# Nanobody swaps against a gamma-glutamylcyclotransferase family protein

The target was a gamma-glutamylcyclotransferase family protein from an unclassified Thiomicrorhabdus.

Target sequence: MNLFTYGSLMFPEVWQRVVRGNYASRKAYVSGMRRFAVKDELYPAVVEGKVEDRVDGVLYGGLNESDLMLLDVFEGDQYVRQTVTVTLEGGETTQAEVYVFKAQFRNLLEDRDWDAGQFGLQYLQEFIQREKDNFDLSRID

Starting nanobody: QVQLVETGGGLVQPGGSLRLSCTASGFTLGTKVMTWYRQAPGKQRELVAVIGGIRRGSNYTDSVRGRFTISRDNTKNMVYLQMNSLKPEDTAVYYCNVNRSESWGQGTQVTVSS

Computed backbone of the complex, before any changes:
């Protein structure tokens, strides 16, 4: 199973804390979707967009069932997985799952794109702290 | 000291039910991700169910979906696995775990006899 990621899971610091397996990653994009910031959250969501819309991200390949179960719980009940076609560097395409924001929660989206560069530079550590109960813990207190 | 103690296993006929309990000590469950695994003789330990914190929900392996329910009671510091419509292939030692811990309890034996 392939997974296309477009938010916090693109960052190894987050990915490696959620899954147990080792997976090859490649740059990819999906067409026909738009990414938005989520109100009062550090993470984004995607919804269907116009044909010309594009979301850049990271494709992970060969995910096992256990890691997908853990990822589903990490993403939570505002998202659903659906199958999309992604395009890799060089133009080849493949099928992947993507976490799409559920329609009933669209009013939680801000009318702005989520800035991956800013997230990596400014908010990654705060995000990890907020999500620590969902991550691999070095100790339990 | 962190400990997870599994109880509630036993011998049951196919189609029967059992409720497994996991008592946590040395830490508070809070919003931690909790899991149930099982290991049948001669097989590797497999993830059966996972439950997250607020708005994270739960998930199940396909073979138990619709039959098993994971839940938690933070006031008792306990996690449960309600197992309904049990089948002989559910026979295993069941373990609970916290997040992705490498520490395992003794487990509780579930035997479903045909």
């Amino acid at each position: 199973m392939n997974l296309f990621t477009y938010g916090s899971l693109m960052f190894p610091e987050v990915w490696q804390r959620v899954v147990r397996g080792n997976y090859a990653s490649r740059k990819a994009y999906v067409s026909g979707m738009r990414r938005f910031a989520v109100k009062d959250e550090l993470y984004p969501a995607v919804v269907e967009g116009k044909v010309e819309d594009r979301v850049d991200g990271v494709l992970y390949g060969g995910l096992n069932e256990s890691d997908l179960m853990l990822l589903d719980v990490f993403e939570g009940d505002q998202y659903v997985r659906q199958t999309v076609t992604v395009t890799l560097e060089g133009g080849e395409t493949t099928q992947a799952e993507v976490y799409v924001f559920k329609a009933q929660f669209r009013n939680l989206l801000e009318d702005r794109d989520w800035d991956a560069g800013q997230f990596g530079l400014q908010y990654l550590q705060e995000f990890i702290q907020r999500e620590k109960d969902n991550f691999d813990l070095s100790r339990i207190d | 000291q962190v400990q997870l103690v599994e109880t509630g296993g036993g011998l049951v006929q196919p189609g029967g039910s059992l409720r497994l309990s996991c008592t946590a000590s040395g830490f508070t469950l809070g919003t931690k991700v909790m899991t149930w695994y099982r290991q049948a003789p001669g097989k590797q330990r497999e993830l059966v169910a996972v439950i997250g914190g607020i708005r994270r929900g739960s998930n199940y392996t396909d073979s138990v979906r619709g039959r098993f329910t994971i839940s938690r009671d933070n006031t008792k510091n306990m996690v449960y696995l309600q197992m309904n419509s049990l089948k002989p292939e559910d026979t295993a030692v069941y373990y609970c775990n916290v997040n992705r811990s490498e520490s395992w309890g003794q487990g509780t034996q579930v035997t479903v006899s045909s």

All structures and binding outcomes here were computed, and none was tested experimentally.

## N99H

The first swap replaced Asn99 in the binder's CDR3, which hydrogen-bonded to the backbone of target Phe135 and rested against Leu137. The variant scored above the starting design and became the reference.

His99 bonded to the backbone of target Arg17 and Val18 and lay against Leu70 and Phe135, while binder Thr31 and Lys32 let go of target Asp133. The imidazole ring probably suited this site because it offered both polar atoms for the backbone and a flat face for hydrophobic neighbors.

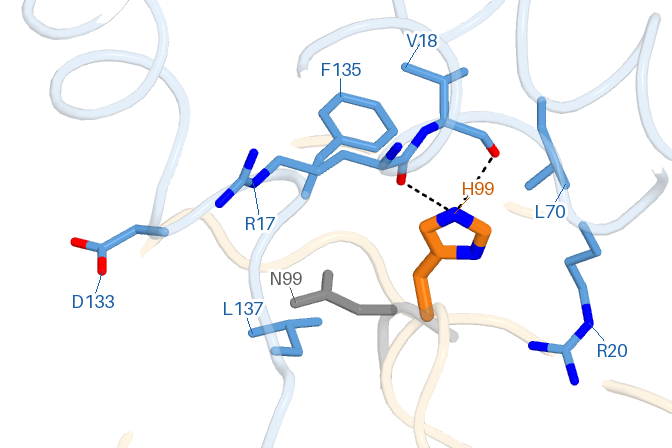
N99H, with the old side chain in gray, the new one in orange, and target residues including Arg17, Val18, Leu70 and Phe135 in blue. Throughout, dashed lines are the polar contacts of just the one model drawn; the text counts only contacts that most of the models share.

## S58T

Ser58 in the binder's CDR2 only grazed target Val73. With threonine there, computed binding was about the same, and the reference kept serine. Thr58 was just as marginal a contact, so its extra methyl group apparently had little to do.

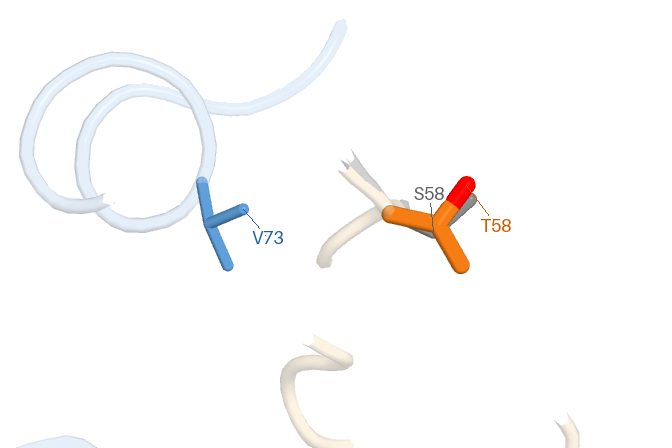
S58T beside target Val73.

## R56L+N59D

Two CDR2 residues changed together. Binder Arg56 lay against target Val73 and Phe74, bonded to the Phe74 backbone and formed a salt bridge with Glu131. Binder Asn59 touched target Met69 and hydrogen-bonded to its backbone and to Asp72. The variant ranked worse than the reference.

Leu56 merely brushed target Gly76 and Asp77. Asp59 stayed against Met69 but lost the hydrogen bonds and put a negative charge near Asp72. That repulsion was a plausible cost, although the effects of the two swaps could not be separated.

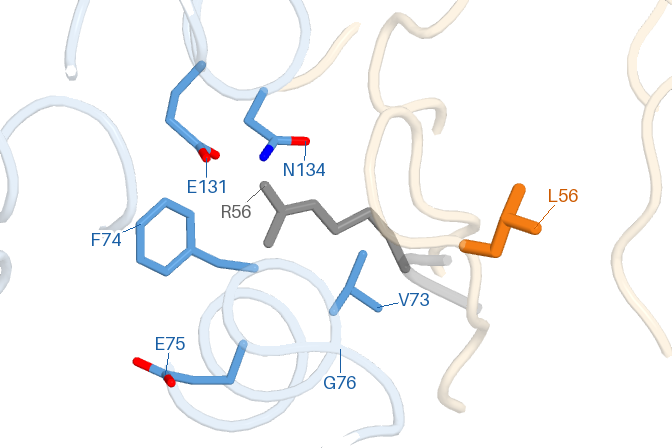
R56L with target residues including Val73, Phe74 and Glu131.

## N59I

Here binder Asn59, the hydrogen-bond partner of target Met69 and Asp72, alone became isoleucine. Computed binding went down.

Ile59 made nonpolar contact with target Met69 and Val73, and the nanobody shifted its pose, taking framework Leu47 off target Ser66. Hydrophobic contact with this helix seemed a poor substitute for the amide's hydrogen bonds.

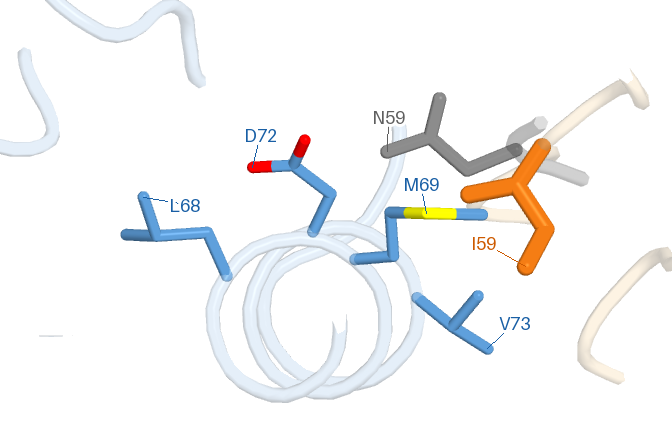
N59I with target Leu68, Met69, Asp72 and Val73.

## G57K+N59E

This variant put lysine at binder Gly57, which scarcely reached target Val73, and glutamate at Asn59, which bonded to target Met69 and Asp72. It scored far below the reference.

Lys57 met target Asp72, Gly76 and Asp77, bonding to the Gly76 backbone. Glu59 lay along the helix with its charge close to Asp72, and binder Arg56 lost its polar links to target Phe74 and Glu131. An acid at 59 was again a suspect, but the lysine may have contributed.

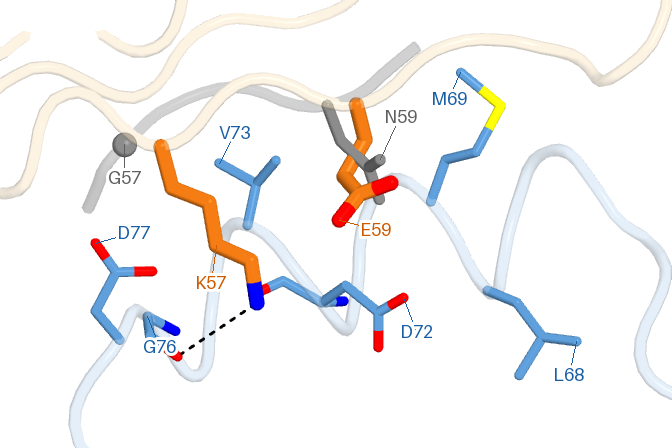
G57K+N59E with target residues including Met69, Asp72, Gly76 and Asp77.

## H99D

Aspartate replaced binder His99, which had linked the backbone of target Arg17 and Val18 with Leu70 and Phe135. The variant was predicted to bind worse, so histidine stayed.

Asp99 formed a salt bridge with target Arg20 and touched Leu137, while binder Leu47 lost contact with target Leu70. The new charge pair apparently did not repay the loss of the ring's contacts. Like the original asparagine, aspartate may have been too small to span this site.

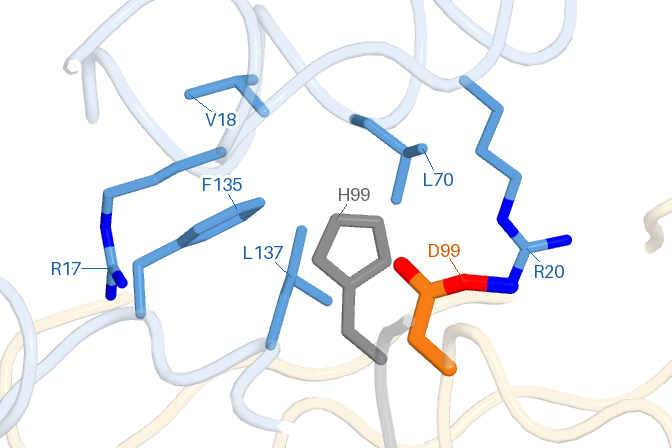
H99D with target residues including Arg17, Val18, Arg20 and Leu137.

## G57N

Binder Gly57, with its faint contact to target Val73, next became asparagine. Computed binding went up, and G57N joined N99H in the reference.

Asn57 hydrogen-bonded to target Asn134, which suggested that a modest polar side chain could reach a partner that glycine could not. The gain came even though binder Arg56 lost its bond to the target Phe74 backbone and its salt bridge with Glu131, so those links appeared dispensable.

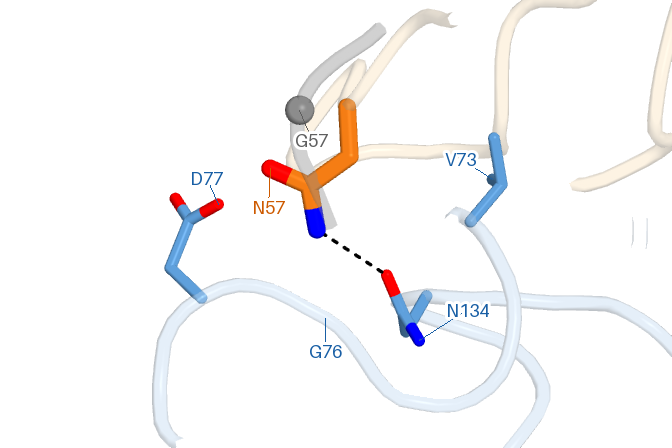
G57N with target Val73, Gly76, Asp77 and Asn134.

## N59H

Histidine took the place of binder Asn59, still bonded to target Asp72 and the Met69 backbone. This variant ranked far worse than the reference.

The modeling gave no reliable placement of the nanobody, leaving no new contacts to interpret. The ring may have been unable to reproduce the small amide's bonding geometry, which would agree with the loss of those bonds in the aspartate, isoleucine and glutamate variants.

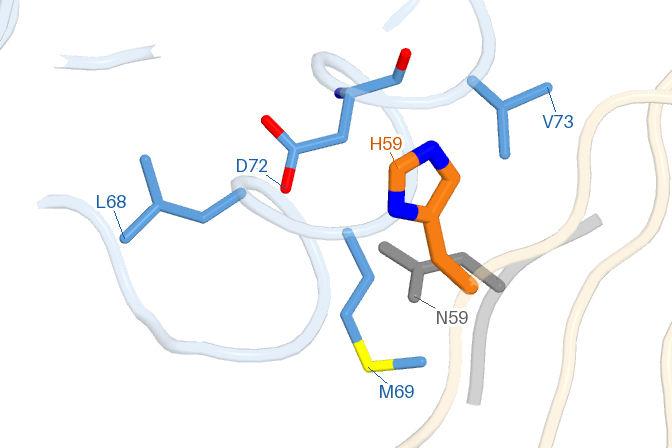
N59H with target Leu68, Met69, Asp72 and Val73.

## K32R

Lys32 in the binder's CDR1, then in only glancing contact with target Asp136, was swapped for arginine. The variant scored below the reference.

Arg32 made a main-chain hydrogen bond with the backbone of target Asp133 and leaned on Ile140. With the charge preserved and contacts added, the structure offered no clear explanation for the drop.

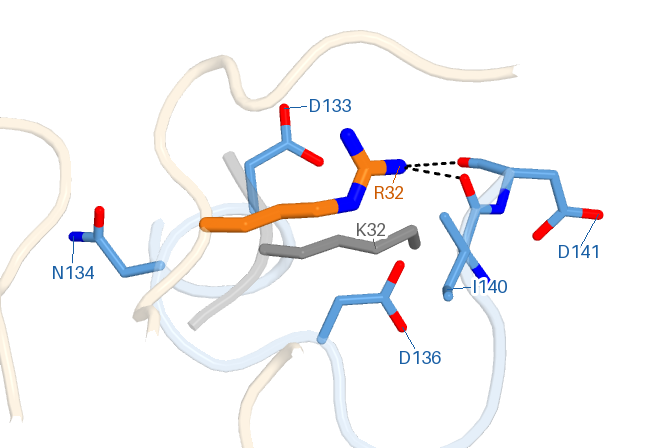
K32R with target residues including Asp133, Asp136 and Ile140.

## T31I+G52Y

Binder Thr31 in CDR1 sat against target Lys132 and Asp136 and hydrogen-bonded to the latter, while Gly52 in CDR2 skimmed target Val73 and Asn134. With isoleucine and tyrosine in their places, computed binding fell sharply.

No trustworthy arrangement of the complex emerged. Removing the threonine hydroxyl could have cost a useful bond, and a tyrosine could have crowded the interface, but neither swap was tested alone.

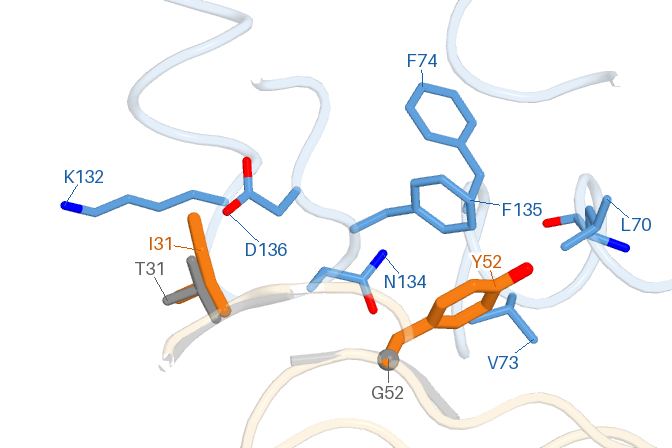
T31I+G52Y laid onto the earlier design's pose, with target residues including Val73, Lys132, Asn134 and Asp136.

## G53L

Leucine replaced Gly53 in the binder's CDR2, whose backbone bonded to that of target Asn134. The variant was predicted to bind far worse.

Leu53 held no lasting contact with the target. Glycine permits close approaches and backbone angles that other residues disfavor, and this loop probably needed one or both.

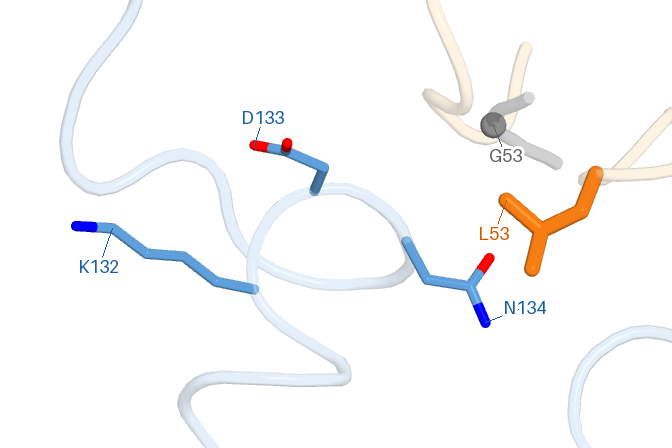
G53L with target Lys132, Asp133 and Asn134.

## L29F+R100K

These swaps changed binder Leu29 in CDR1, which had no consistent target partner, and Arg100 in CDR3, which lay against target Arg17 and bonded to the Val19 backbone. The variant ranked better, and both swaps were carried into the reference.

Lys100 kept those contacts and added a bond to the backbone of target Gln16, while Phe29 only brushed target Asp141. Nearby, binder Thr28 gained contact with Asp141, and binder Lys32 with target Asn134 and Leu137. Lysine's compact charged tip may have suited the carbonyls at the helix end, or phenylalanine may have repositioned CDR1. The credit could not be assigned to either alone.

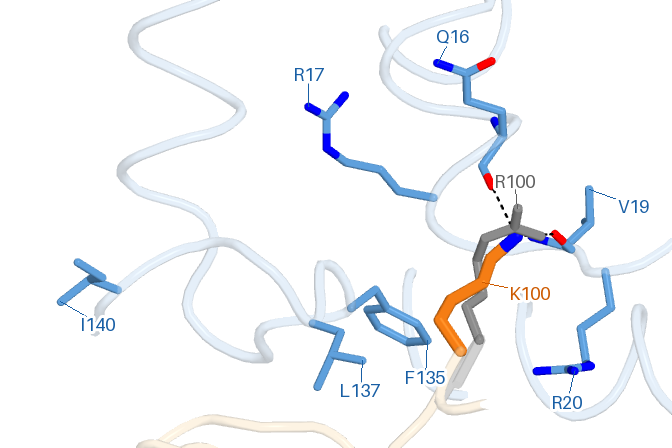
R100K with target residues including Gln16, Arg17, Val19 and Arg20.

## R55H

In this reference, binder Arg55 in CDR2 formed salt bridges with target Glu131 and Asp133 and bonded to the backbone of Val73 and Phe74. Swapping it for histidine lowered computed binding.

His55 touched target Lys132 and kept a main-chain bond to Asp133, but the salt bridges and the bonds to Val73 and Phe74 disappeared. Being shorter and mostly neutral, histidine was probably unable to serve both the acidic loop and the neighboring helix.

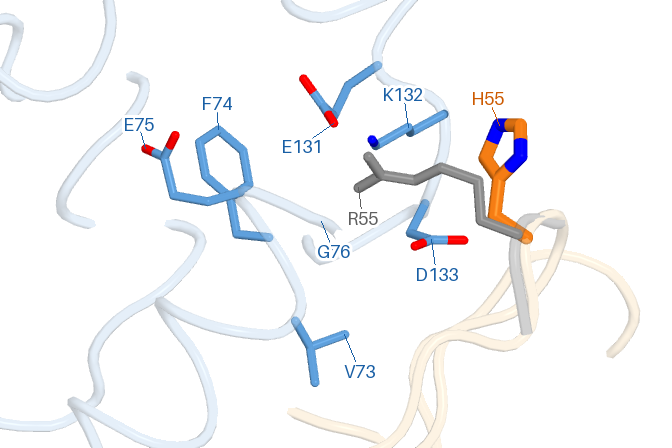
R55H with target residues including Val73, Phe74, Glu131 and Asp133.

## G53K

Binder Gly53, whose backbone now bonded to target Asp133, was changed to lysine. The result scored far below the reference.

Lys53 hardly reached target Asn134, and binder Thr31 left target Asp141 for Asp133. Since a hydrophobic and a charged side chain had both fared badly here, the likely problem was the loss of glycine's small size or flexibility.

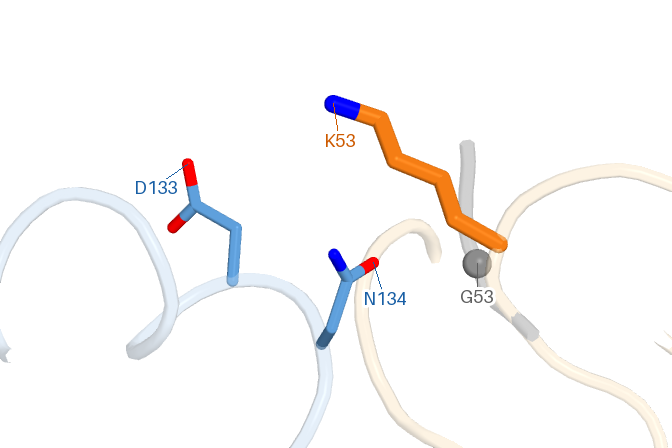
G53K with target Asp133 and Asn134.

## K32L+N57S

By this point binder Lys32 lay along target Asn134 and Leu137, bonded to the Arg139 backbone and paired with Asp141. Binder Asn57 rested on target Val73 and bonded to its backbone. The variant with leucine and serine at these positions ranked far worse.

Ser57 preserved the backbone bond, but Leu32 made only light contact with target Asn134, Asp136 and Ile140. Binder Thr28 and Thr31 also lost interactions with Asp141. This pattern pointed toward the missing lysine, though N57S could have shared the blame.

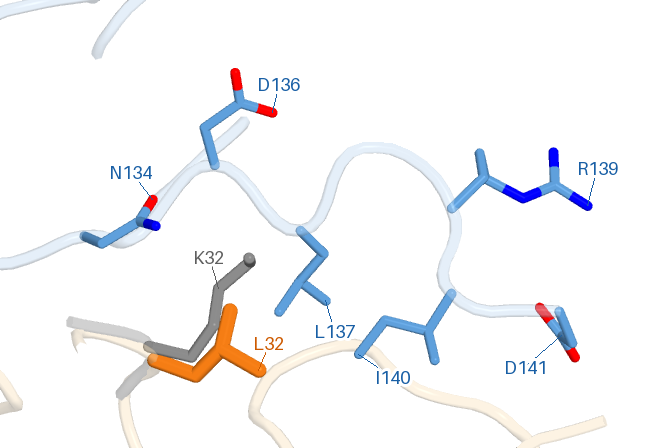
K32L with target residues including Asn134, Leu137, Arg139 and Asp141.

## S101Y

Ser101 in the binder's CDR3, at the fringe of target Arg20 and Leu137, became tyrosine. The variant was predicted to bind worse.

Tyr101 settled against target Ile140, but binder Thr31 lost its main-chain bonds to target Asn134 and Asp141, and binder Thr28 came off Asp141. The bulky ring may have disturbed the target segment that CDR1 held.

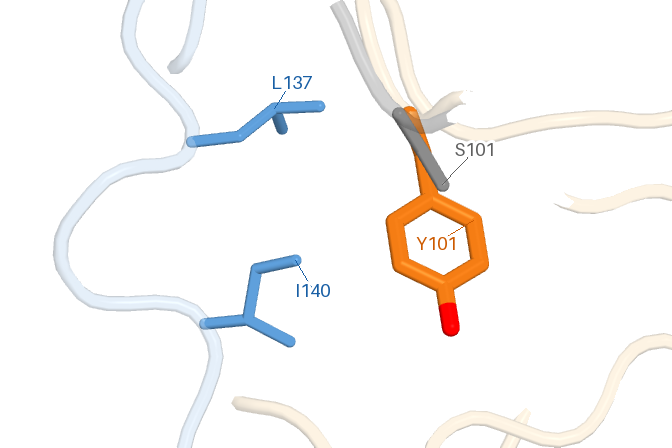
S101Y with target Leu137 and Ile140.

## K32H

This swap changed only binder Lys32, the partner of target Asn134, Leu137, Arg139 and Asp141. Computed binding went down steeply.

His32 rested against target Ile140 instead, and binder Thr28 and Thr31 again lost interactions with Asp141. Lysine's reach and charge probably helped hold this segment against CDR1. Arginine's poorer result in an earlier reference hinted that shape mattered too.

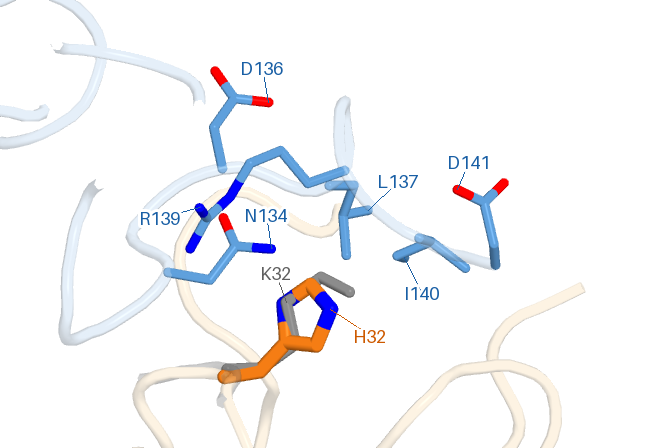
K32H with target residues including Arg139, Ile140 and Asp141.

## T28I+R55N

Isoleucine replaced binder Thr28, which touched target Asp141, and asparagine replaced binder Arg55, which tied target Glu131 and Asp133 to the Val73 and Phe74 backbone. The variant scored below the reference.

Ile28 only grazed target Ile140, and Asn55 retained just the main-chain bond to Asp133. Binder Thr31 lost its backbone bond to Asp141, and binder Asn57 its bond to Val73. Losing arginine's charge and length was a likely cost, as with R55H, but the share due to T28I remained unknown.

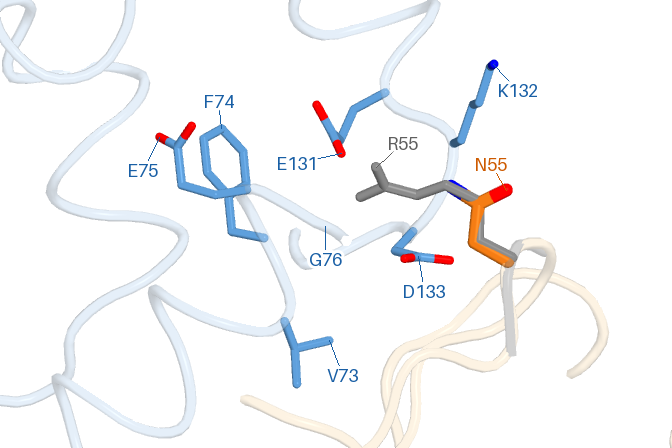
R55N with target residues including Val73, Phe74, Glu131 and Asp133.

## N99H+G57N+L29F+R100K

The best design overall carried these four swaps and ranked far better than the starting nanobody, with a confidently predicted interface.

Final sequence: QVQLVETGGGLVQPGGSLRLSCTASGFTFGTKVMTWYRQAPGKQRELVAVIGGIRRNSNYTDSVRGRFTISRDNTKNMVYLQMNSLKPEDTAVYYCNVHKSESWGQGTQVTVSS

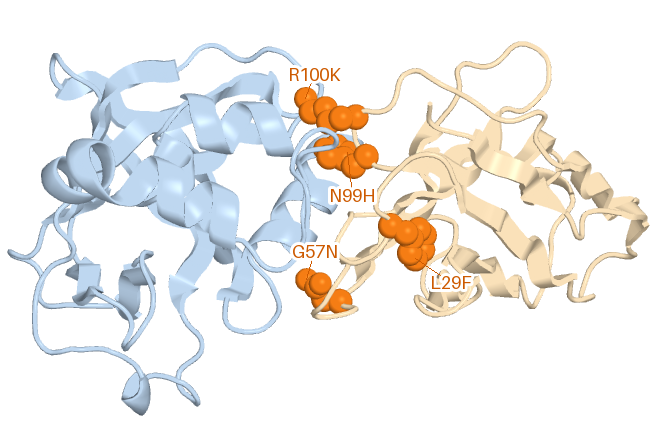
The whole final complex, with the target in pale blue, the binder in pale orange and the side chains that differ from the start as orange spheres.

## What the predictions favored against this target

Along the target helix from Glu65 to Glu75, the predictions favored small neutral amides at binder positions 57 and 59, beside hydrophobic contacts from binder Leu47 and Val50, which were never varied. Around target Gln16 to Arg20, they favored histidine at binder 99, combining backbone hydrogen bonds with ring contacts. Lysine at 100 also fitted there, although its benefit was seen only together with Phe29.

The target's acidic stretch from Glu131 to Asp141 was best matched by long, positive binder side chains, specifically Arg55 and Lys32, supported by Thr31's hydrogen bonds and glycine at 53.

The changes to avoid, by these predictions, were replacing binder Asn59 (including with acids next to target Asp72), adding a large side chain at 53, shortening or neutralizing 32 or 55, and placing aspartate at 99 or tyrosine at 101.